Designing a nanobody against a Streptomyces STAS domain protein

A phenylalanine stands out from a loop near the N terminus of this target, a STAS domain-containing protein from Streptomyces. Beside it lie a strand edge, a helix and several acidic side chains. All structures and outcomes described here are computed predictions, plausible but untested by experiment.

Target: MFEDSGVFCEIEVRRSGAMTVAVLRGELDLSAAHQVGPVLVRLVDGPGTDLVLDLRQVSFLDCGGIGMLCRVRNQALARQGRLRLVVDSPFLLRTLRVLGLEGPLGVMPGLDRDPARASAEASG

Starting nanobody: QVQLAESGGGLVQAGGSLRLSCAASGRTPFSNRAGWFRQAPGKERDFVAGINWFREKTYYADSVKGRFTITRDNYKNTLYLQMDSLKPEDTAVYYCKGPYIDEEELTIRSVWGQGTLVTVSS

Co-folded model of the target and the binder:
């Protein structure tokens, strides 16, 4: 549970070799996407970056937030990298499924809750 | 760089009211989100109230709901906390919190003010 009921949007980043795990928190609305997007795009600007976004602490996601995720994925692919998502919210998963984005955005199976382990090739 | 300054704290009797202000200076003072926290002696810093003005939503801890009101003045770039029906249990140092984008470290964290003391006497 967030200390602030999830109202703040924060990013915590860890790097391990070529893999980068970014944990996002809070409400990822259009206003947050304008601030979060540039940071995430820079994270995948290096060639071959393997970015995992952990969205399990994201409490709200709208079309602006989804558009930002698509832009980050496109940047990662342009740099010969990839984007994958860790999502366990039934609402967020249903939203992505209805939009046909589970595959394109690399939604990982919910069986592996460790983002570092979830980014291993066996789970991808 | 962003700096936050709280004001409006002081000594007040139980049942009284205070209005706290948080002025933000710098490039992006309140990016649609801000909040108030408090730390009572010997306790952890606790959430009090938050606002996402883009979504027009406010959030309150159960202990202050109905007594405290968070607002924002768009023109003054100032966050307020109106505290009514104050109780001795509300005695604490009150902090405002806003977002901070660290483009060099590629992270988004929070910036805190220095705090303003509110003492509620019985």
């Amino acid at each position: 549970m967030f200390e602030d009921s999830g109202v703040f949007c924060e990013i915590e980043v860890r790097r391990s070799g070529a893999m980068t795990v970014a944990v996002l928190r809070g409400e990822l609305d259009l206003s947050a996407a304008h601030q979060v997007g540039p940071v995430l795009v820079r994270l995948v600007d290096g060639p071959g970056t393997d970015l995992v976004l952990d969205l399990r602490q994201v409490s709200f996601l709208d079309c602006g937030g989804i558009g930002m995720l698509c832009r980050v994925r496109n940047q990662a692919l342009a740099r010969q990298g990839r984007l994958r998502l860790v999502v366990d919210s039934p609402f967020l998963l249903r939203t992505l499924r209805v939009l046909g984005l589970e595959g394109p955005l690399g939604v990982m199976p919910g069986l592996d809750r460790d983002p570092a382990r979830a980014s291993a090739e066996a789970s991808g | 760089q962003v700096q936050l300054a709280e004001s409006g704290g002081g000594l007040v009797q139980a049942g009284g009211s205070l209005r706290l202000s948080c002025a933000a200076s710098g490039r992006t003072p309140f990016s649609n989100r801000a909040g108030w926290f408090r730390q009572a002696p010997g306790k952890e810093r606790d959430f009090v109230a938050g606002i996402n003005w883009f979504r027009e939503k406010t959030y309150y801890a159960d202990s202050v709901k109905g007594r405290f009101t968070i607002t924002r003045d768009n023109y003054k770039n100032t966050l307020y906390l109106q505290m009514d029906s104050l109780k001795p249990e509300d005695t604490a140092v009150y902090y405002c919190k806003g977002p901070y984008i660290d483009e060099e470290e590629l992270t988004i964290r929070s910036v805190w003010g220095q705090g303003t003391l509110v003492t509620v006497s019985s």

Numbering runs sequentially along each chain, without an antibody scheme. At the start, the binder's Arg33, Phe37 and Lys97 surrounded that phenylalanine, the target's Phe8. CDR2 faced the target's Glu27 and Asp29, while Ile108 in CDR3 paired its backbone with the target's Ile11. Each variant was made from, and compared with, the best design so far.

Methionine in place of Ala34 with histidine in place of Lys97 was worth a look, because it was predicted to impair binding. Ala34 in CDR1 had only grazed the target's Phe8, whereas Lys97 in CDR3 had rested on that ring and formed salt bridges with the target's Asp4 and Glu10. The variant had no reliable pose, and neither replacement could be blamed alone.

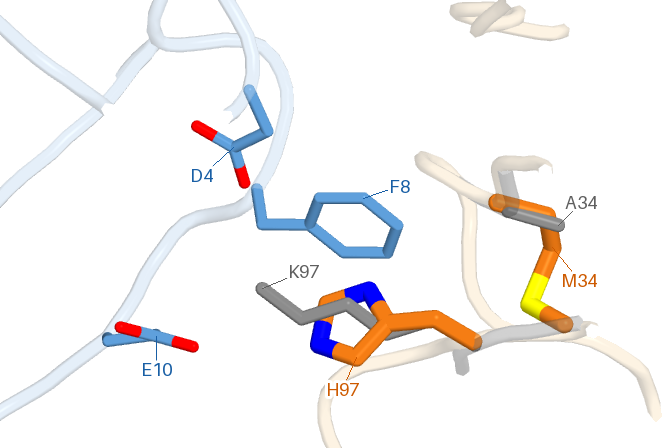
Histidine in place of Lys97 and methionine in place of Ala34, laid onto the earlier pose near the target's Asp4, Phe8 and Glu10, with old side chains gray, new ones orange and target residues blue. Here and below, any dashes link polar atoms that lie close in one sampled model; a bond that most other predictions lack is treated as absent in the text.

Methionine in place of Ala34, now with leucine in place of Arg55, weakened predicted binding. Arg55 in CDR2 had paired with the target's Glu27 and lain against its Asp29 and Phe60. Leucine offers acids no polar partner, but the pose was uncertain and the methionine could equally have been responsible.

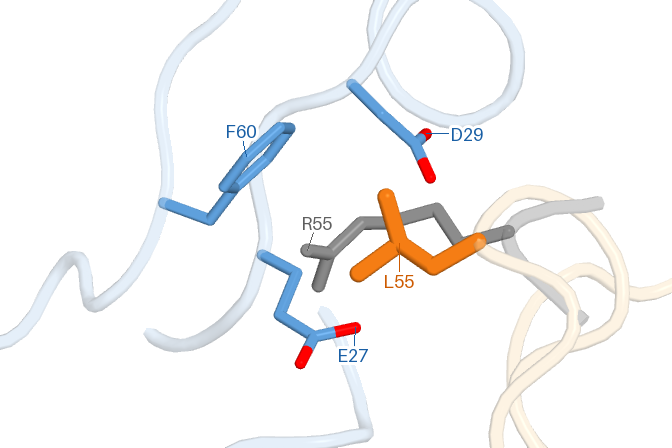
Leucine in place of Arg55, laid onto the earlier pose by the target's Glu27, Asp29 and Phe60.

What aspartate in place of Asn52 and threonine in place of Ile101 did to modelled binding was improve it, and both were carried forward. Asn52 in CDR2 had hydrogen-bonded to the target's Glu27 and Asp29, whereas the aspartate accepted a bond from the target's Ser31. In CDR3, Ile101 had leaned on the target's Gln35, which the threonine merely brushed. Nearby, the binder's Phe54 gained contact with the target's His34. The interface seemed to have resettled, though the credit could not be divided.

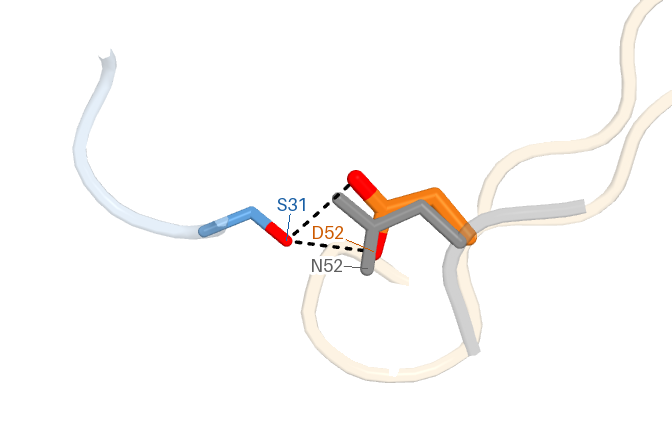
Aspartate in place of Asn52 beside the target's Ser31, with the old binder laid onto the new pose.

Glycine in place of Arg55 deserved attention because it was expected to impair binding. The arginine had by then formed salt bridges with the target's Asp29 and Asp62, and the variant could not be placed with confidence. Glycine removes the whole side chain and frees the backbone, and either might have unsettled CDR2.

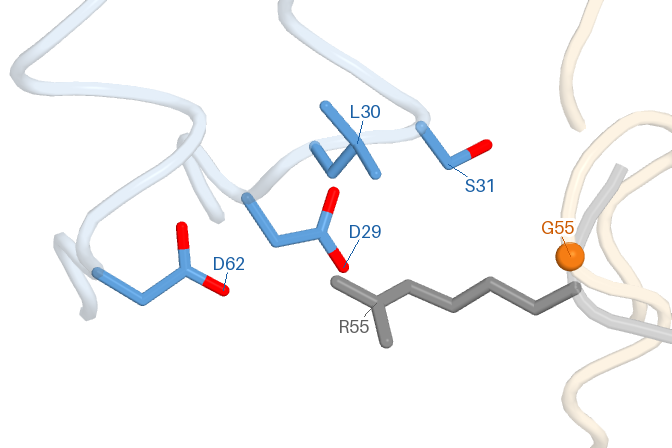
Glycine in place of Arg55, near the target's Asp29, Ser31 and Asp62.

Aspartate in place of Gly98 with glycine in place of Arg109 greatly weakened predicted binding. These CDR3 residues had made only glancing contact, with the target's Phe8 and Glu10 respectively, so lost contacts hardly explained the result. No dependable pose emerged, perhaps because the loop changed shape or became too negative for this acidic surface.

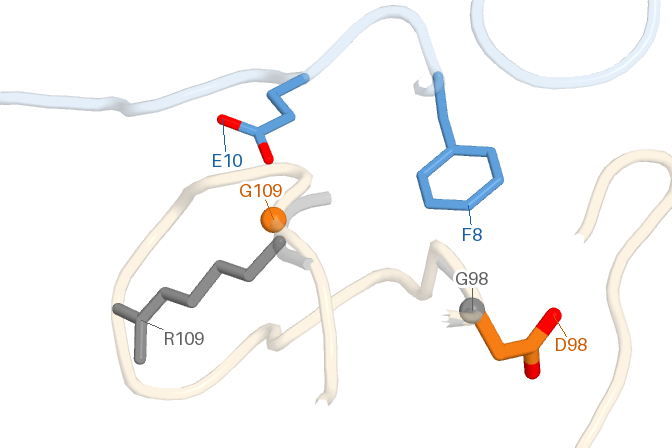
Aspartate in place of Gly98 and glycine in place of Arg109, laid onto the earlier pose near the target's Phe8 and Glu10.

What tyrosine in place of Pro99 did to computed binding was reduce it sharply. This CDR3 proline had nestled against the target's Phe8 and Gln35, and the variant found no convincing fit. Tyrosine was probably too bulky there, and it also gave up proline's restraint on the backbone.

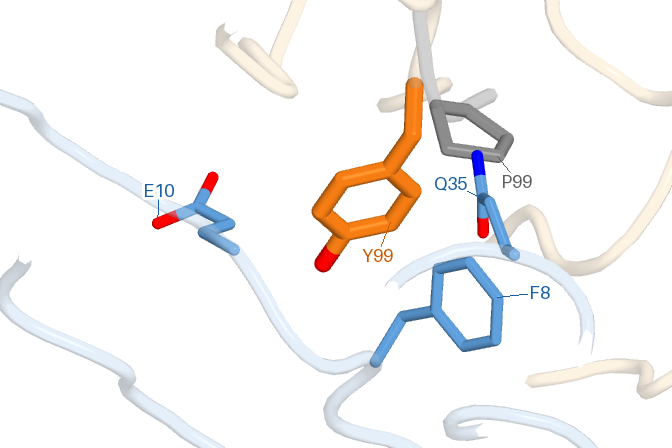
Tyrosine in place of Pro99, among the target's Phe8, Glu10 and Gln35.

Glutamate in place of Arg33 was worth noting, because it was predicted to impair binding severely. The CDR1 arginine had lain against the target's Phe8 while forming a salt bridge with its Asp29. The pose became uncertain, as might be expected when an acid is set opposite another acid.

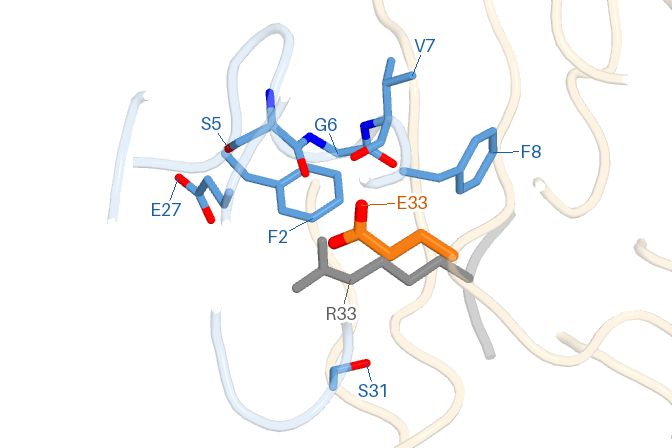
Glutamate in place of Arg33, laid onto the earlier pose near the target's Phe2, Phe8, Glu27 and Ser31.

Methionine in place of Arg33 with lysine in place of Ser110 greatly weakened modelled binding and left no trustworthy pose. Methionine could plausibly cover the target's Phe8 but could not form the salt bridge to its Asp29. Ser110 in CDR3 had hydrogen-bonded to the target's Glu10, an arrangement a long lysine might not preserve. Either change could have done the damage.

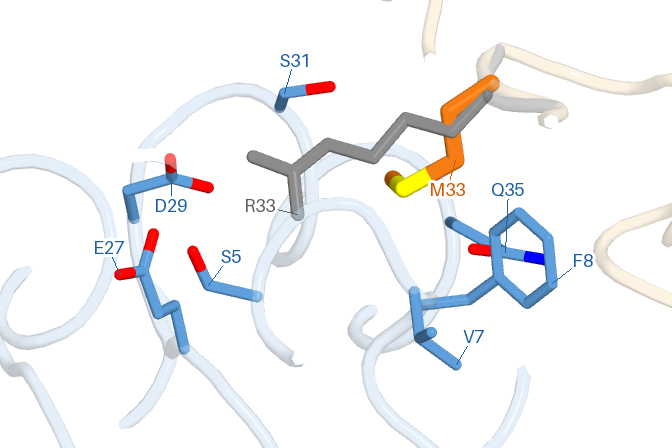
Methionine in place of Arg33, laid onto the earlier pose near the target's Phe8, Glu27 and Asp29.

What glutamate in place of Asp52 did to predicted binding was reduce it greatly. The aspartate had hydrogen-bonded to the target's Ser31, while the variant had no well-defined position. Since the charge was unchanged, the extra methylene probably put the carboxylate beyond the right spot.

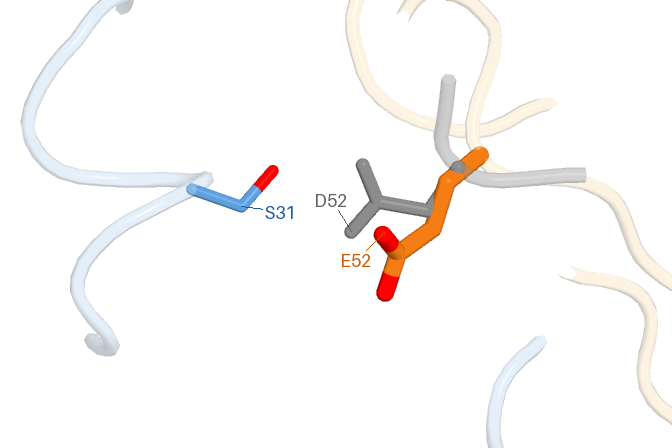
Glutamate in place of Asp52, next to the target's Ser31.

Glycine in place of Arg55 with aspartate in place of Lys97 merited a look, because it was expected to impair binding severely. Arg55's salt bridges to the target's Asp29 and Asp62 were removed, as was the lysine lying on the target's Phe8, and no clear pose remained. Glycine alone had cost less, suggesting that an acid at binder position 97 added harm, perhaps by repelling nearby target acids.

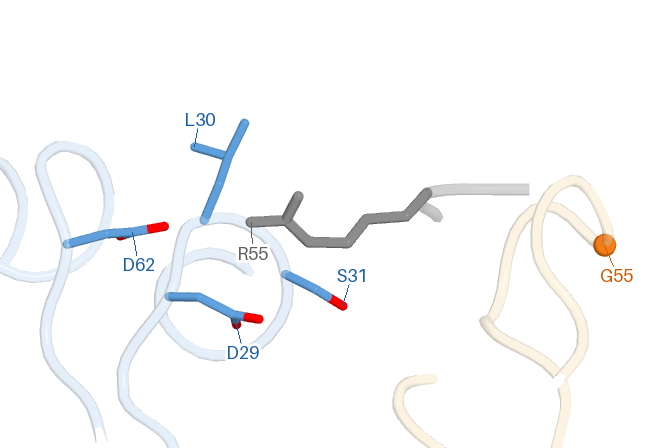
Glycine in place of Arg55, laid onto the earlier pose near the target's Asp29, Ser31 and Asp62.

Isoleucine in place of Phe54 greatly improved predicted binding and was kept. The CDR2 phenylalanine had touched the target's Leu30, Ser31 and His34, and isoleucine retained Ser31 and His34. Elsewhere, the binder's Asn32, Arg33 and Phe37 gained packing against the target's Ser31, Val7 and Ser5, respectively. A smaller hydrophobic group may have let the nanobody seat more snugly, though the contacts did not fully explain so large a gain.

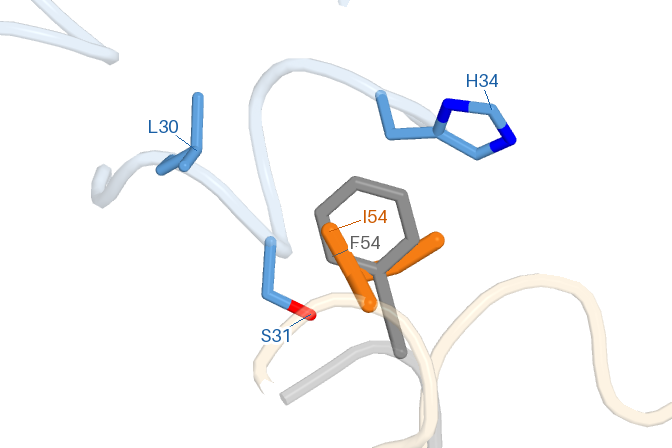
Isoleucine in place of Phe54, against the target's Leu30, Ser31 and His34.

What lysine in place of Arg33 did to modelled binding was reduce it. Lysine kept the packing on the target's Phe8 and a hydrogen bond to its Val7 backbone. It lost the salt bridge to the target's Asp29, the bond to its Ser31 and the packing on its Phe2 and Val7. Positive charge was apparently not enough, since arginine's broad, flat guanidinium can serve several partners at once.

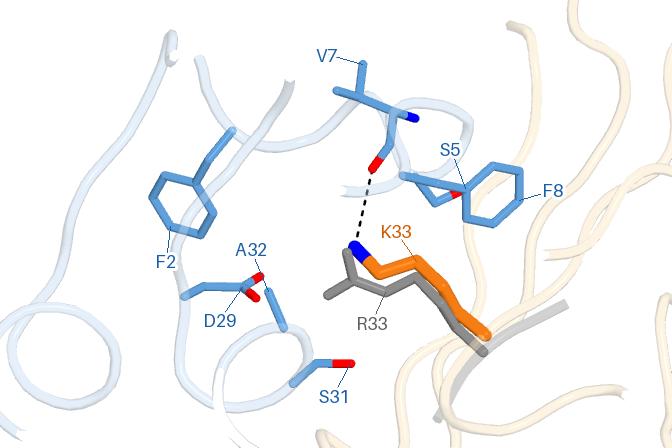
Lysine in place of Arg33, among the target's Phe2, Val7, Phe8, Asp29 and Ser31.

Isoleucine in place of Thr107 was of interest because it was predicted to impair binding. The CDR3 threonine had skimmed the target's strand from Ile11 to Val13, and isoleucine made no lasting contact. The binder's Pro99 also lost its packing on the target's Gln35, although its Thr101 gained a hydrogen bond there. The loop may have shifted without burying the added hydrophobic surface.

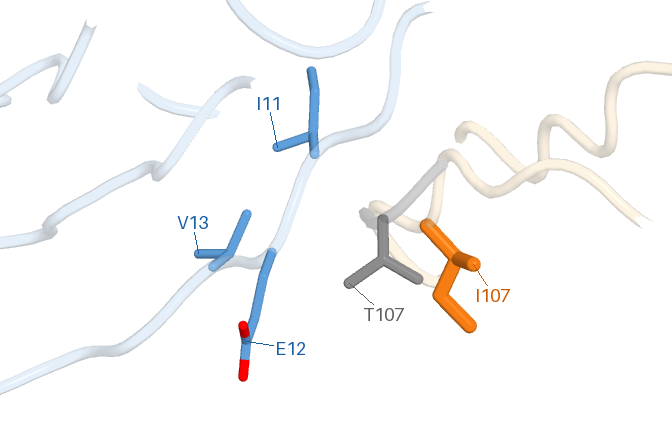
Isoleucine in place of Thr107, alongside the target's Ile11, Glu12 and Val13.

Asparagine in place of Arg55 had essentially no effect on computed binding, and arginine stayed. The salt bridges to the target's Asp29 and Asp62 disappeared, leaving only light contact with its Asp29 and Ser31. Those bridges therefore seemed dispensable, and the earlier cost of glycine more likely reflected a loosened loop than a lost charge.

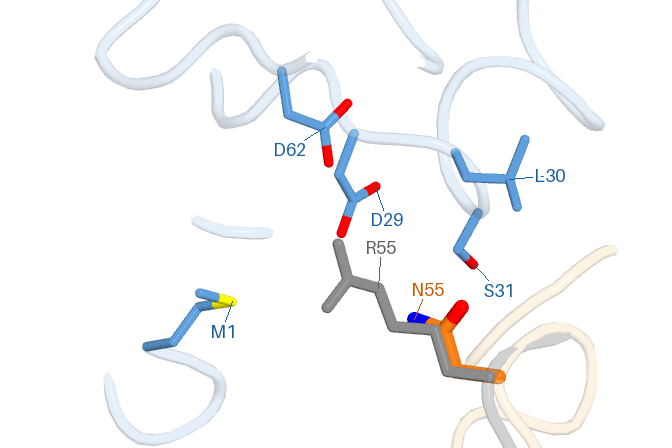
Asparagine in place of Arg55, near the target's Asp29, Ser31 and Asp62.

What leucine in place of Asp52 and aspartate in place of Glu103 did to predicted binding was reduce it drastically, with no credible pose. Leucine removed a negative charge close to the target's Asp29 but could not keep the hydrogen bond to its Ser31. Glu103 in CDR3 had formed a salt bridge with the target's Arg42, which the shorter aspartate might struggle to reach. Their effects could not be separated.

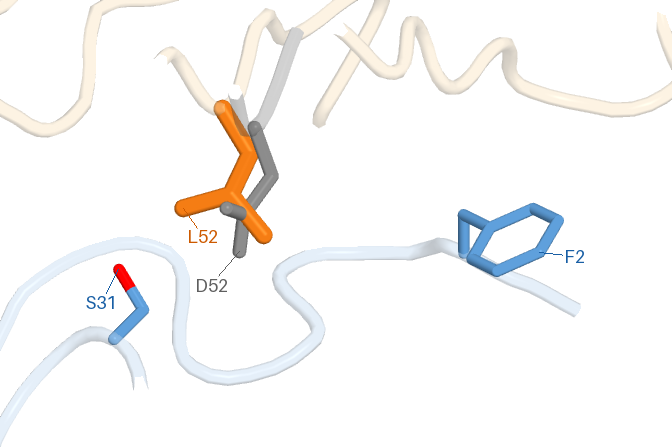
Leucine in place of Asp52, near the target's Phe2 and Ser31.

Alanine in place of Lys97 was worth a look, because it was predicted to improve binding, and it was retained. The lysine no longer had its original salt bridges, and instead bonded to the target's Ser5 backbone and rested on its Phe8. Alanine kept the Phe8 contact. The binder's Ser31 and Thr101 gained hydrogen bonds to the target's Gln35, while its Asn32 and Arg33 lost theirs to the target's Ser31. A methyl group may have covered the ring without the cost of burying a charge.

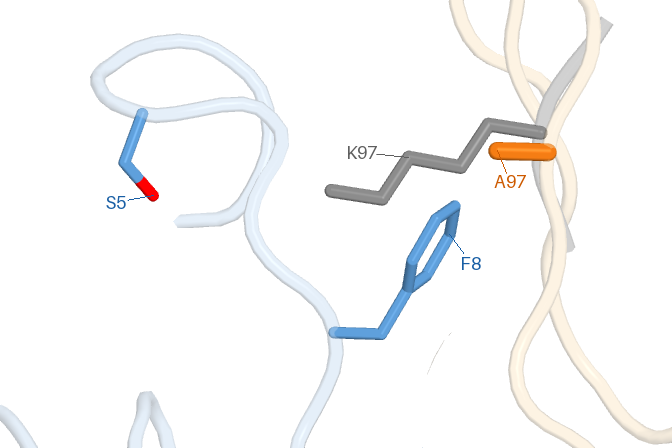
Alanine in place of Lys97, beside the target's Ser5 and Phe8.

The best design overall carried Asp52, Ile54, Ala97 and Thr101. It was predicted to bind far better than the starting nanobody, with a confidently modelled interface.

Final nanobody: QVQLAESGGGLVQAGGSLRLSCAASGRTPFSNRAGWFRQAPGKERDFVAGIDWIREKTYYADSVKGRFTITRDNYKNTLYLQMDSLKPEDTAVYYCAGPYTDEEELTIRSVWGQGTLVTVSS

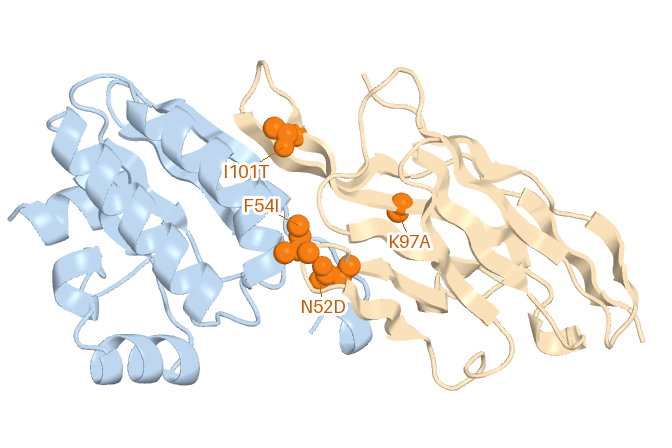
The final complex, with the target pale blue, the binder pale orange and side chains that differ from the start shown as orange spheres.

The predictions favor a binder that encloses the target's Phe8 with Arg33, Phe37, a small Ala97 and a compact Pro99, with Arg33 also reaching the target's Asp29. In CDR2 they favor a short aspartate at position 52 for the target's Ser31 and a branched hydrophobic residue at 54 against its His34, while 55 accepts arginine or asparagine. CDR3 supplies Thr101 for the target's Gln35, Glu103 and Leu106 for its Arg42, Ile108 for the strand edge and helix, and Ser110 for its Glu10, although none of these was tested alone.

The predictions argue against lysine or glutamate at binder position 33, a longer acid at 52, glycine at 55, a large aromatic at 99, isoleucine at 107 and probably an acid at 97. Despite the target's many acids, they favor close fit and well-placed polar groups over positive charge for its own sake.